# Shaping an antibody against RelE

The target is RelE from Acetobacter, an mRNA interferase, or RNA-cleaving toxin. The site is mostly loops, bordered by strands and a helix, and is rich in arginine and lysine.

Target sequence: MTSKNEYGIEFSVSAKKEWDKLSGDIKKQFKKKLEKLRFDPYAAPRLRGDLHGLFKVKLRSSGFRMIYQVIDDEIVILILGVGKRNNDDIYTSMKTRI

Starting antibody Fv: VH: EVQLQESGAELMKPGASVKISCKATGYTYKYVIFEWIKQRPGHSLEWIGEIVSYNGKAYYNEKVKGKVTFTADASSNTAYMQLSSLTSEDSAVYYCARYYDGDSYWGQGTTLTVSS VL: DIELTQSPATLSVTPGDSVSLSCRASQSVHRNLHWYQQKSHESPRLLIKYVDELTSGIPSRFSGSGSGTDFTLSINSVETEDFGVYFCQQSSSNPLTFGGGTKLDIK

Structure prediction before any mutation:
Amino acid sequence: MTSKNEYGIEFSVSAKKEWDKLSGDIKKQFKKKLEKLRFDPYAAPRLRGDLHGLFKVKLRSSGFRMIYQVIDDEIVILILGVGKRNNDDIYTSMKTRI
Amino acid sequence: EVQLQESGAELMKPGASVKISCKATGYTYKYVIFEWIKQRPGHSLEWIGEIVSYNGKAYYNEKVKGKVTFTADASSNTAYMQLSSLTSEDSAVYYCARYYDGDSYWGQGTTLTVSS
Amino acid sequence: DIELTQSPATLSVTPGDSVSLSCRASQSVHRNLHWYQQKSHESPRLLIKYVDELTSGIPSRFSGSGSGTDFTLSINSVETEDFGVYFCQQSSSNPLTFGGGTKLDIK
Repeated sequence: MTSKNEYGIEFSVSAKKEWDKLSGDIKKQFKKKLEKLRFDPYAAPRLRGDLHGLFKVKLRSSGFRMIYQVIDDEIVILILGVGKRNNDDIYTSMKTRI
Repeated sequence: EVQLQESGAELMKPGASVKISCKATGYTYKYVIFEWIKQRPGHSLEWIGEIVSYNGKAYYNEKVKGKVTFTADASSNTAYMQLSSLTSEDSAVYYCARYYDGDSYWGQGTTLTVSS
Repeated sequence: DIELTQSPATLSVTPGDSVSLSCRASQSVHRNLHWYQQKSHESPRLLIKYVDELTSGIPSRFSGSGSGTDFTLSINSVETEDFGVYFCQQSSSNPLTFGGGTKLDIK
């Protein structure tokens, strides 16, 4: 089995602001998900429509979602947004962030 | 409860055009996608494409280039698919499906028959 | 286009039997693989999303497994309401594609 690249984690300006508003518990849950995804970033659910190049991480109990882009040339996961499922802005705003 | 209602069955002649509607109810989300799927007897389900409801951006299977046009009316939660230059190959059941955040709900299907 | 190959084409069983349905992708779809059920004269219904997440209202006798290119839908103790056609569908790349289906028939 060949080793996989470990992707770096970067935040867009908008995503960092949203991230900083999260509770420590929610941040910890997302960090756990990202620890695994850094070695296989294409494993996460893929978005559709005009966001079909992006990926989603969900926290089952809290309803939070994280949206990210994979930048293979830089070996980076770029986090574009964080928010709740029922907040339409999590999806409608992504186009301006890529 | 999410419900989708498609327009009724169509009997058309070759060369004509038809417009199928799909009205969805039971949700308040803005970033909703309407998917269109073709099913012919003896064939697999075929994804025709999709339209993002709120901004009208459409994406098509390359196989249907020039055949199909999607539109949407976000205020009425209704999507439309127009098929042009109909042939017998277009005879099928056409489904619309509303997609949001991993969940997909399908309409009852519209049967299109193209007969000379 | 990503081709999905389902096997067997038809599976004849008696209620109470347990079954496994196979779906193979022509290239990795990672975990972006979903299962639909279509009963006679009905529209397809989303059964399982992302390999193993049952949708609301789907009985626990249904389960899914796999990753990459090889996927399995399992039905533990088939009931009479389960007969119909099962399709896998990938959402890893456009165009979205479906398998050819497995028909689950009463023996």

Residues are numbered sequentially along each chain, without an antibody numbering scheme. All structures and effects on binding here are computed, not measured.

## The loops around target Arg48 and Tyr91

What happens with heavy-chain Tyr29 to Trp and Tyr31 to Phe? Tyr29 only grazes RelE, while Tyr31 hydrogen-bonds to target Asp50 and the Arg48 backbone and rests against Leu51 and Tyr91.

Prediction: The modelled interface deteriorates sharply, leaving no reliable pose. Losing the Tyr31 hydroxyl may be responsible, though the bulkier tryptophan could also interfere.

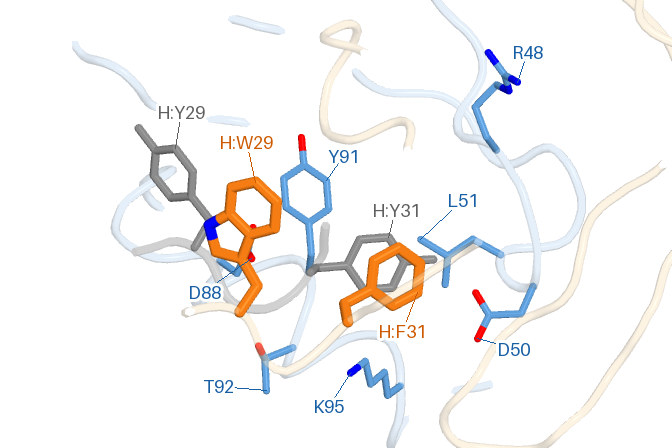
Heavy-chain Tyr29 to Trp and Tyr31 to Phe near target Arg48, Asp50 and Tyr91, with old side chains gray, new ones orange and target residues blue. Here and below, any dashes link polar atoms that lie close in one sampled model; the text counts only contacts that most of the models share.

How about light-chain Asn32 to Gln and Thr55 to Ser? Asn32 hydrogen-bonds to the target Arg46 backbone; Thr55 makes no lasting contact.

Prediction: Predicted affinity is about unchanged, and neither mutation is kept. The longer glutamine also reaches the backbone of target Tyr42 and Ala44, but heavy-chain bonds to target Arg85 are lost, perhaps offsetting that gain.

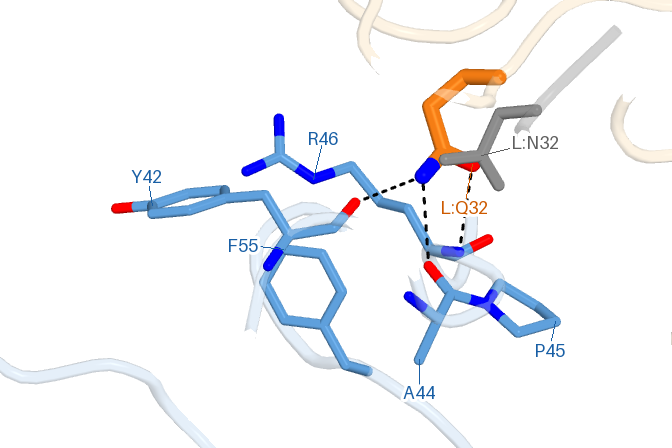
Light-chain Asn32 to Gln beside target Tyr42, Ala44 and Arg46.

What do heavy-chain Asn55 to Lys and Tyr100 to Asp do? Asn55 hydrogen-bonds to target Asp50; Tyr100 bonds to the target Arg85 backbone and leans on Tyr91.

Prediction: The pair is expected to hurt. Asp100 gains a salt bridge to target Arg85 and Lys55 a backbone hydrogen bond to target Lys95, apparently too little to replace the aromatic packing and Asp50 bonds.

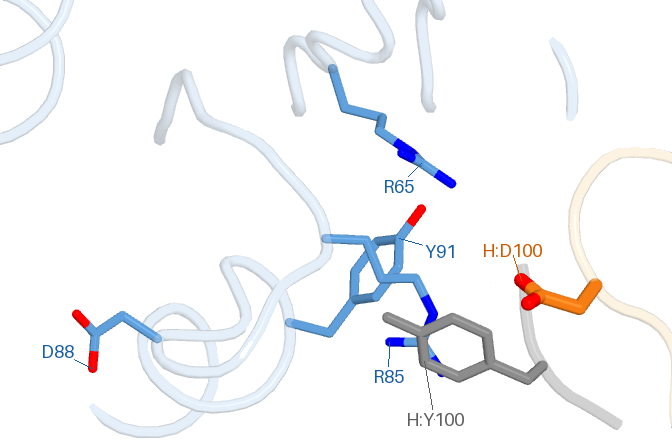
Heavy-chain Tyr100 to Asp near target Arg85 and Tyr91.

## The light-chain edge and neighbouring CDR-H3

What follows from light-chain Arg31 to Ser and Asn94 to Leu? The originals brush target Ala43 and His52, respectively.

Prediction: Predicted affinity increases, making this the best design so far. Ser31 hydrogen-bonds to the target Ala43 backbone, and light-chain Glu53 gains a salt bridge to target Arg60. Leu94 remains peripheral, so the short polar serine is the likelier contributor, although it is not tested alone.

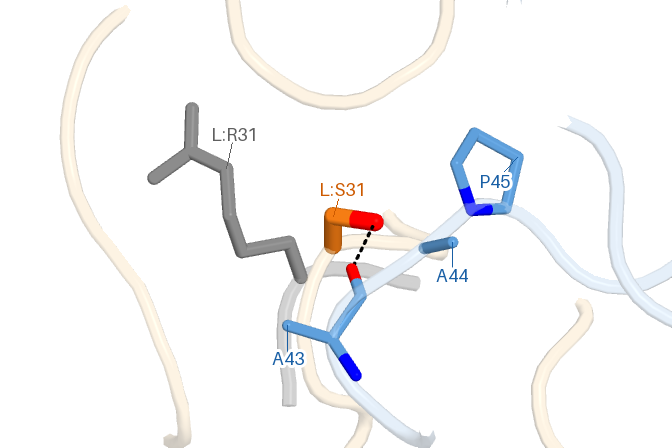
Light-chain Arg31 to Ser beside target Ala43, Ala44 and Pro45.

How does the site respond to heavy-chain Tyr100 to Trp and light-chain Ser91 to Tyr? Tyr100 lies against target Arg85 and Tyr91, and Ser91 against target Arg48.

Prediction: This mutant is predicted to be very harmful, and no dependable complex forms. Both side chains grow, so crowding is plausible.

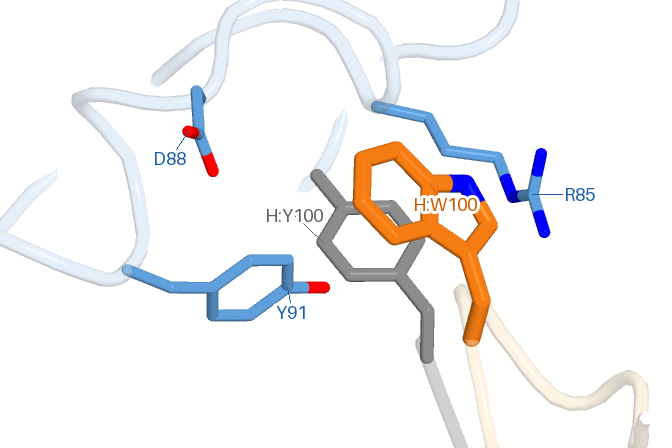
Heavy-chain Tyr100 to Trp, overlaid on the earlier pose, near target Arg85 and Tyr91.

What about light-chain Tyr50 to Ser and Ser92 to Gly? Tyr50 covers target Pro45, and the Ser92 backbone hydrogen-bonds to target Arg46 and His52.

Prediction: The modelled interface improves, and both mutations carry forward. Both positions lose contact, which does not explain the gain. Smaller residues may let neighbours settle: light-chain Leu96 now meets target Arg48, and heavy-chain Asp101 adds a backbone bond to target Arg85.

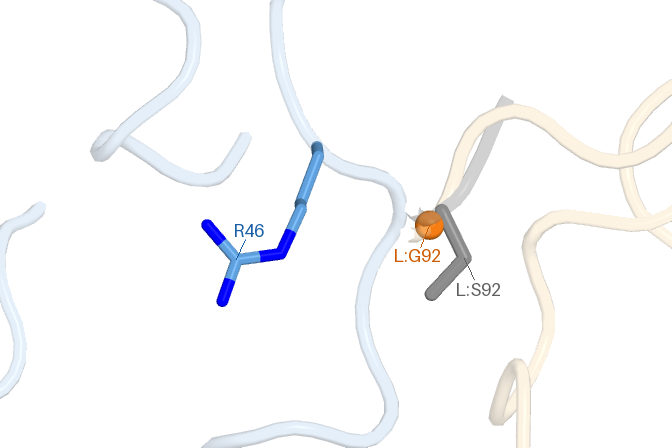
Light-chain Ser92 to Gly beside target Arg46.

How does light-chain Asn32 to Gln fare alongside His34 to Pro? Asn32 holds the target Arg46 backbone, while His34 skims target Arg48.

Prediction: Predicted affinity decreases. Gln32 keeps the hydrogen bond, but light-chain Ser91 and Leu96 lose their packing against target Arg48. Since glutamine was tolerated earlier, backbone distortion by proline is the likelier cause.

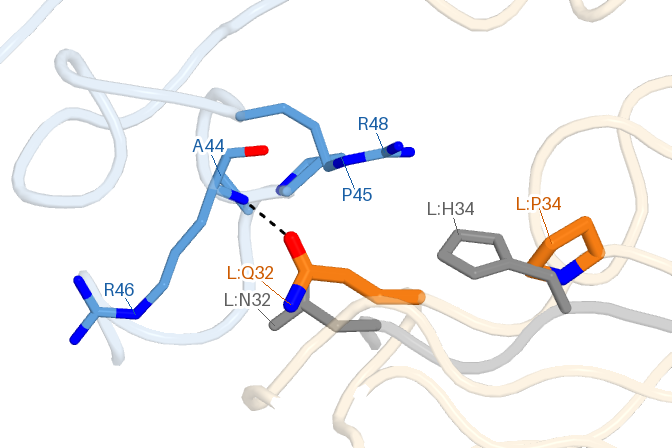
Light-chain Asn32 to Gln and His34 to Pro near target Arg46 and Arg48.

## CDR-H2 and the charged centre

What comes of heavy-chain Tyr59 to Asp and Asp101 to Pro? Tyr59 lies over target Gly49 and Asp50; Asp101 forms salt bridges with target Lys56, Arg65 and Arg85.

Prediction: These mutations are expected to hurt badly, with no trustworthy pose. Proline cannot pair with the basic cluster, and Asp59 may repel target Asp50.

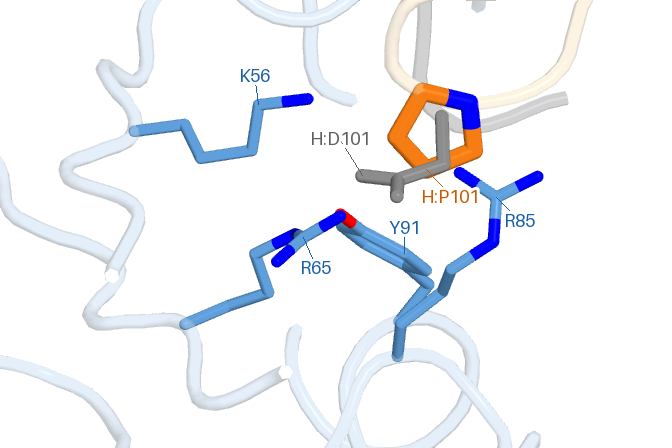
Heavy-chain Asp101 to Pro, overlaid on the earlier pose, among target Lys56, Arg65 and Arg85.

And heavy-chain Glu50 to Tyr with Tyr59 to Gly? Glu50 hydrogen-bonds to the backbone of target Gly49, which Tyr59 covers.

Prediction: Predicted affinity decreases steeply. The antibody shifts, and neither new residue holds a contact. The original pair probably helps position this target loop.

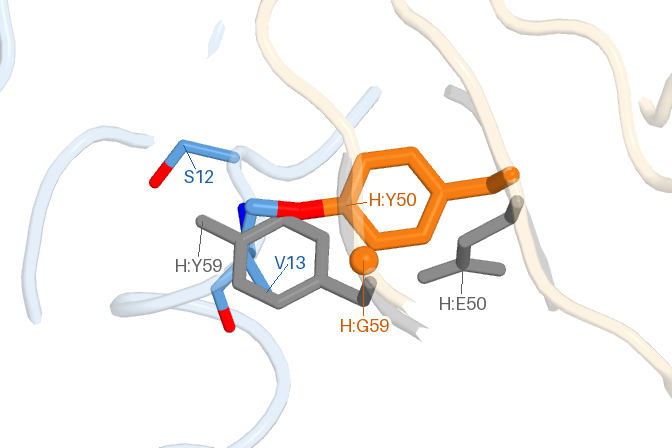
Heavy-chain Glu50 to Tyr and Tyr59 to Gly, with the old binder overlaid on the new pose, near target Ser12 and Val13.

What is the effect of heavy-chain Val52 to Ile and Asp103 to Glu? Val52 touches target Gly49, and Asp103 pairs with target Arg85.

Prediction: The modelled interface deteriorates severely, and the antibody has no clear placement. Each side chain gains just one carbon, suggesting a tight fit at one or both positions.

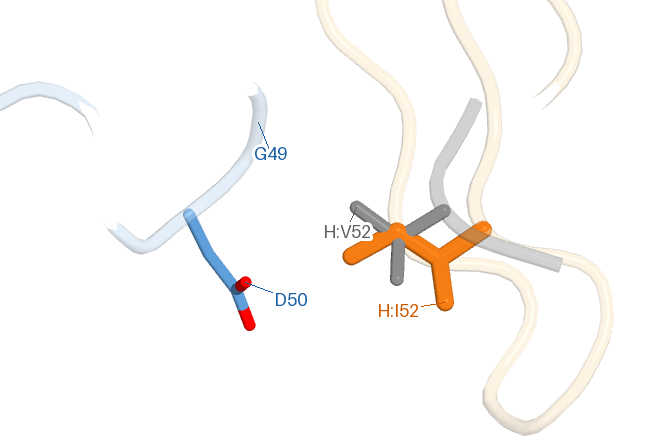
Heavy-chain Val52 to Ile, overlaid on the earlier pose, beside target Gly49 and Asp50.

How do heavy-chain Glu50 to Thr and light-chain Leu96 to Glu fare? Glu50 bonds to the target Gly49 backbone, and Leu96 rests against target Arg48.

Prediction: Together they are predicted to be strongly harmful. Glu96 forms a salt bridge with target Arg48, but Thr50 scarcely reaches Gly49. The bridge may not repay the lost hydrogen bond and the cost of burying a charge.

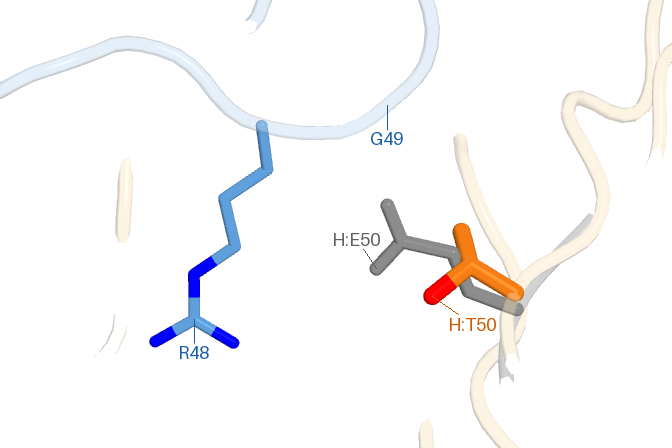
Heavy-chain Glu50 to Thr near target Arg48 and Gly49.

What happens with heavy-chain Asp101 to Ser and light-chain Gly92 to Arg? Asp101 engages the target's basic cluster and Tyr91; Gly92 grazes target Arg46 and His52.

Prediction: Predicted affinity decreases greatly, and no convincing pose emerges. Removing an acid and adding a base probably both work against this positive surface.

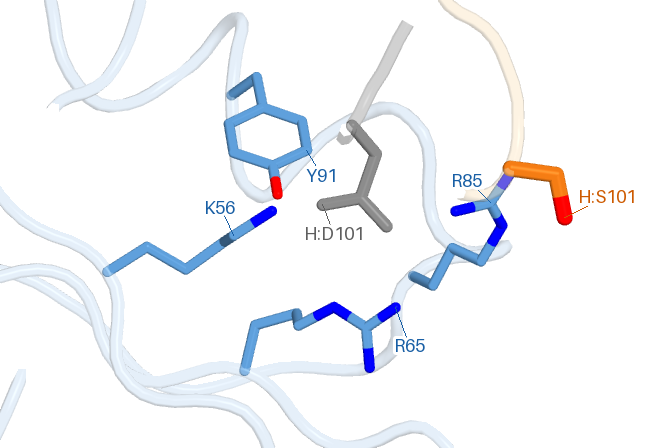
Heavy-chain Asp101 to Ser, overlaid on the earlier pose, among target Lys56, Arg65 and Arg85.

What about heavy-chain Tyr59 to Pro and light-chain Ser91 to Phe? Tyr59 contacts target Gly49 and Asp50, and Ser91 contacts target Arg48.

Prediction: The mutant is expected to hurt considerably. The pose moves, leaving both new residues without steady contact. Lost packing, a distorted backbone or crowding by phenylalanine could each contribute.

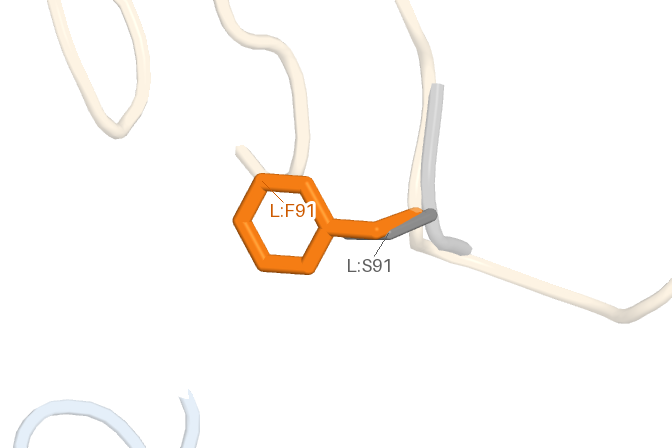
Light-chain Ser91 to Phe, with the old binder overlaid on the new pose.

## From the rim to target His52 and Lys56

What do heavy-chain Tyr54 to Ala and light-chain Ser31 to Arg do? Tyr54 sits against target Thr92, and Ser31 bonds to the target Ala43 backbone.

Prediction: The modelled interface deteriorates. Both interactions disappear, which fits a useful role for Ser31, although losing the tyrosine may matter too.

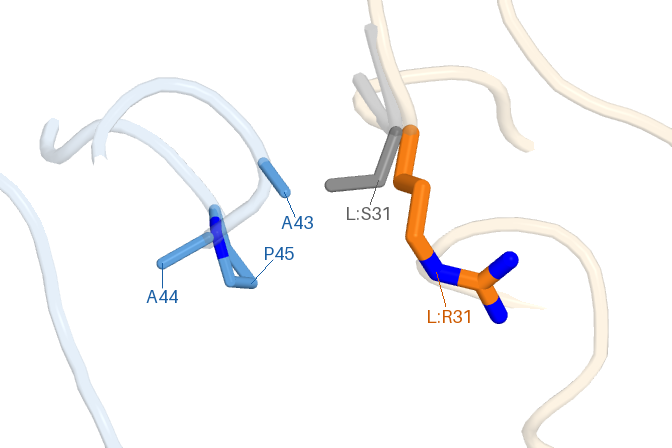
Light-chain Ser31 to Arg beside target Ala43, Ala44 and Pro45.

How about heavy-chain Tyr29 to Arg and light-chain Ser91 to Arg? Tyr29 now hydrogen-bonds to target Asn86, while Ser91 adjoins target Arg48.

Prediction: The pair is predicted to be highly harmful, giving no reliable complex. Charge repulsion is plausible, but so is bulk, since mutants with tyrosine or phenylalanine at light-chain position 91 also fare badly.

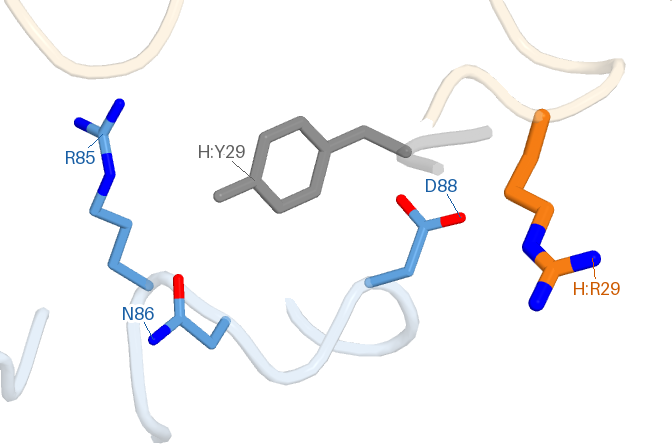
Heavy-chain Tyr29 to Arg, overlaid on the earlier pose, near target Arg85, Asn86 and Asp88.

What follows from heavy-chain Gly102 to Asp and light-chain Leu96 to Phe? Gly102 hardly reaches target Lys56, and Leu96 contacts target Arg48.

Prediction: Predicted affinity increases, and both mutations join the best design so far. Asp102 forms salt bridges with target Lys56 and Lys58, while Phe96 spans target Arg48 and His52. Complementary charge and broader packing may both contribute.

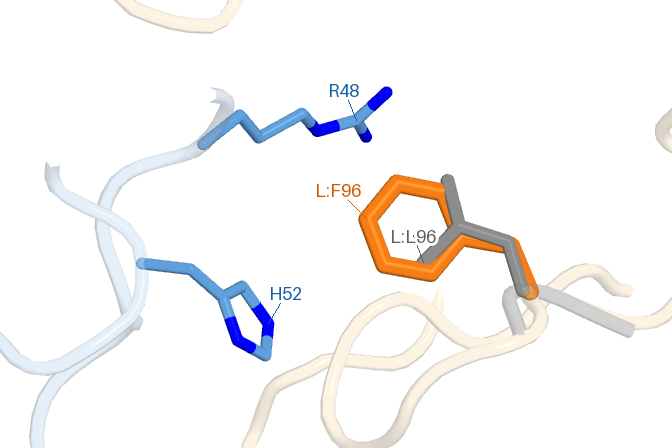
Light-chain Leu96 to Phe beside target Arg48 and His52.

What comes of heavy-chain Tyr59 to Phe and light-chain Leu94 to Arg? Tyr59 covers target Gly49 and Asp50; Leu94 brushes target His52.

Prediction: The mutant is predicted to be harmless but no better, and is not kept. Phe59 preserves the packing, suggesting that the hydroxyl is dispensable. Arg94 bonds to the target Gly49 backbone and lies against His52, without evident benefit.

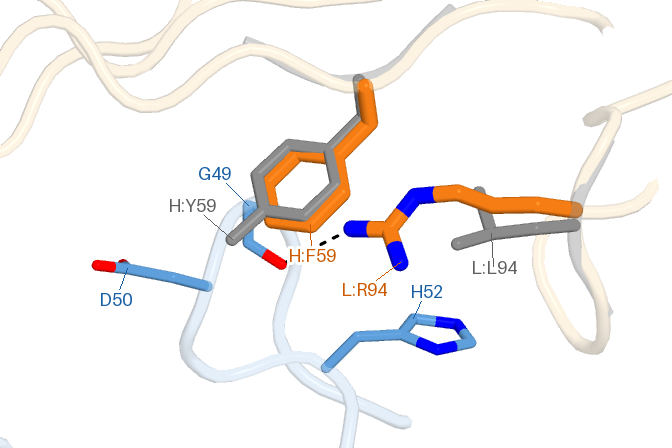
Heavy-chain Tyr59 to Phe and light-chain Leu94 to Arg near target Gly49, Asp50 and His52.

## The whole interface

The best design overall combines heavy-chain Gly102 to Asp with light-chain Arg31 to Ser, Tyr50 to Ser, Ser92 to Gly, Asn94 to Leu and Leu96 to Phe. Its interface is confidently modelled, and its predicted affinity is far above the starting design's.

Final sequence: VH: EVQLQESGAELMKPGASVKISCKATGYTYKYVIFEWIKQRPGHSLEWIGEIVSYNGKAYYNEKVKGKVTFTADASSNTAYMQLSSLTSEDSAVYYCARYYDDDSYWGQGTTLTVSS VL: DIELTQSPATLSVTPGDSVSLSCRASQSVHSNLHWYQQKSHESPRLLIKSVDELTSGIPSRFSGSGSGTDFTLSINSVETEDFGVYFCQQSGSLPFTFGGGTKLDIK

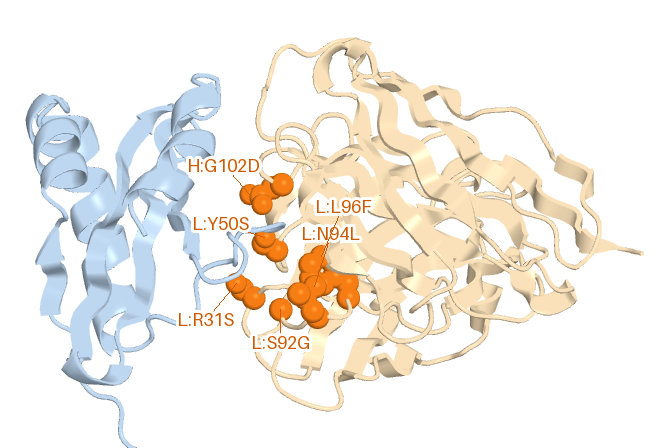
The final complex, with the target pale blue, the binder pale orange and side chains that differ from the start as orange spheres.

Because mutations come in pairs, the needs of single positions are inferred. The predictions favor short acids at heavy-chain positions 101 to 103, facing target Lys56, Lys58, Arg65 and Arg85. Around target Arg48 to Asp50, they favor retaining the polar bonds of heavy-chain Tyr31, Glu35, Glu50 and Asn55, with compact Val52 and aromatic rings at heavy-chain 59 and light-chain 96. Heavy-chain Tyr100 suits target Tyr91.

Along the light chain, the predictions favor small residues at positions 31, 50, 91 and 92. They argue against prolines within the interface, bulk at light-chain 91, added positive charge near the target's arginines, and trading established packing or hydrogen bonds for a new salt bridge.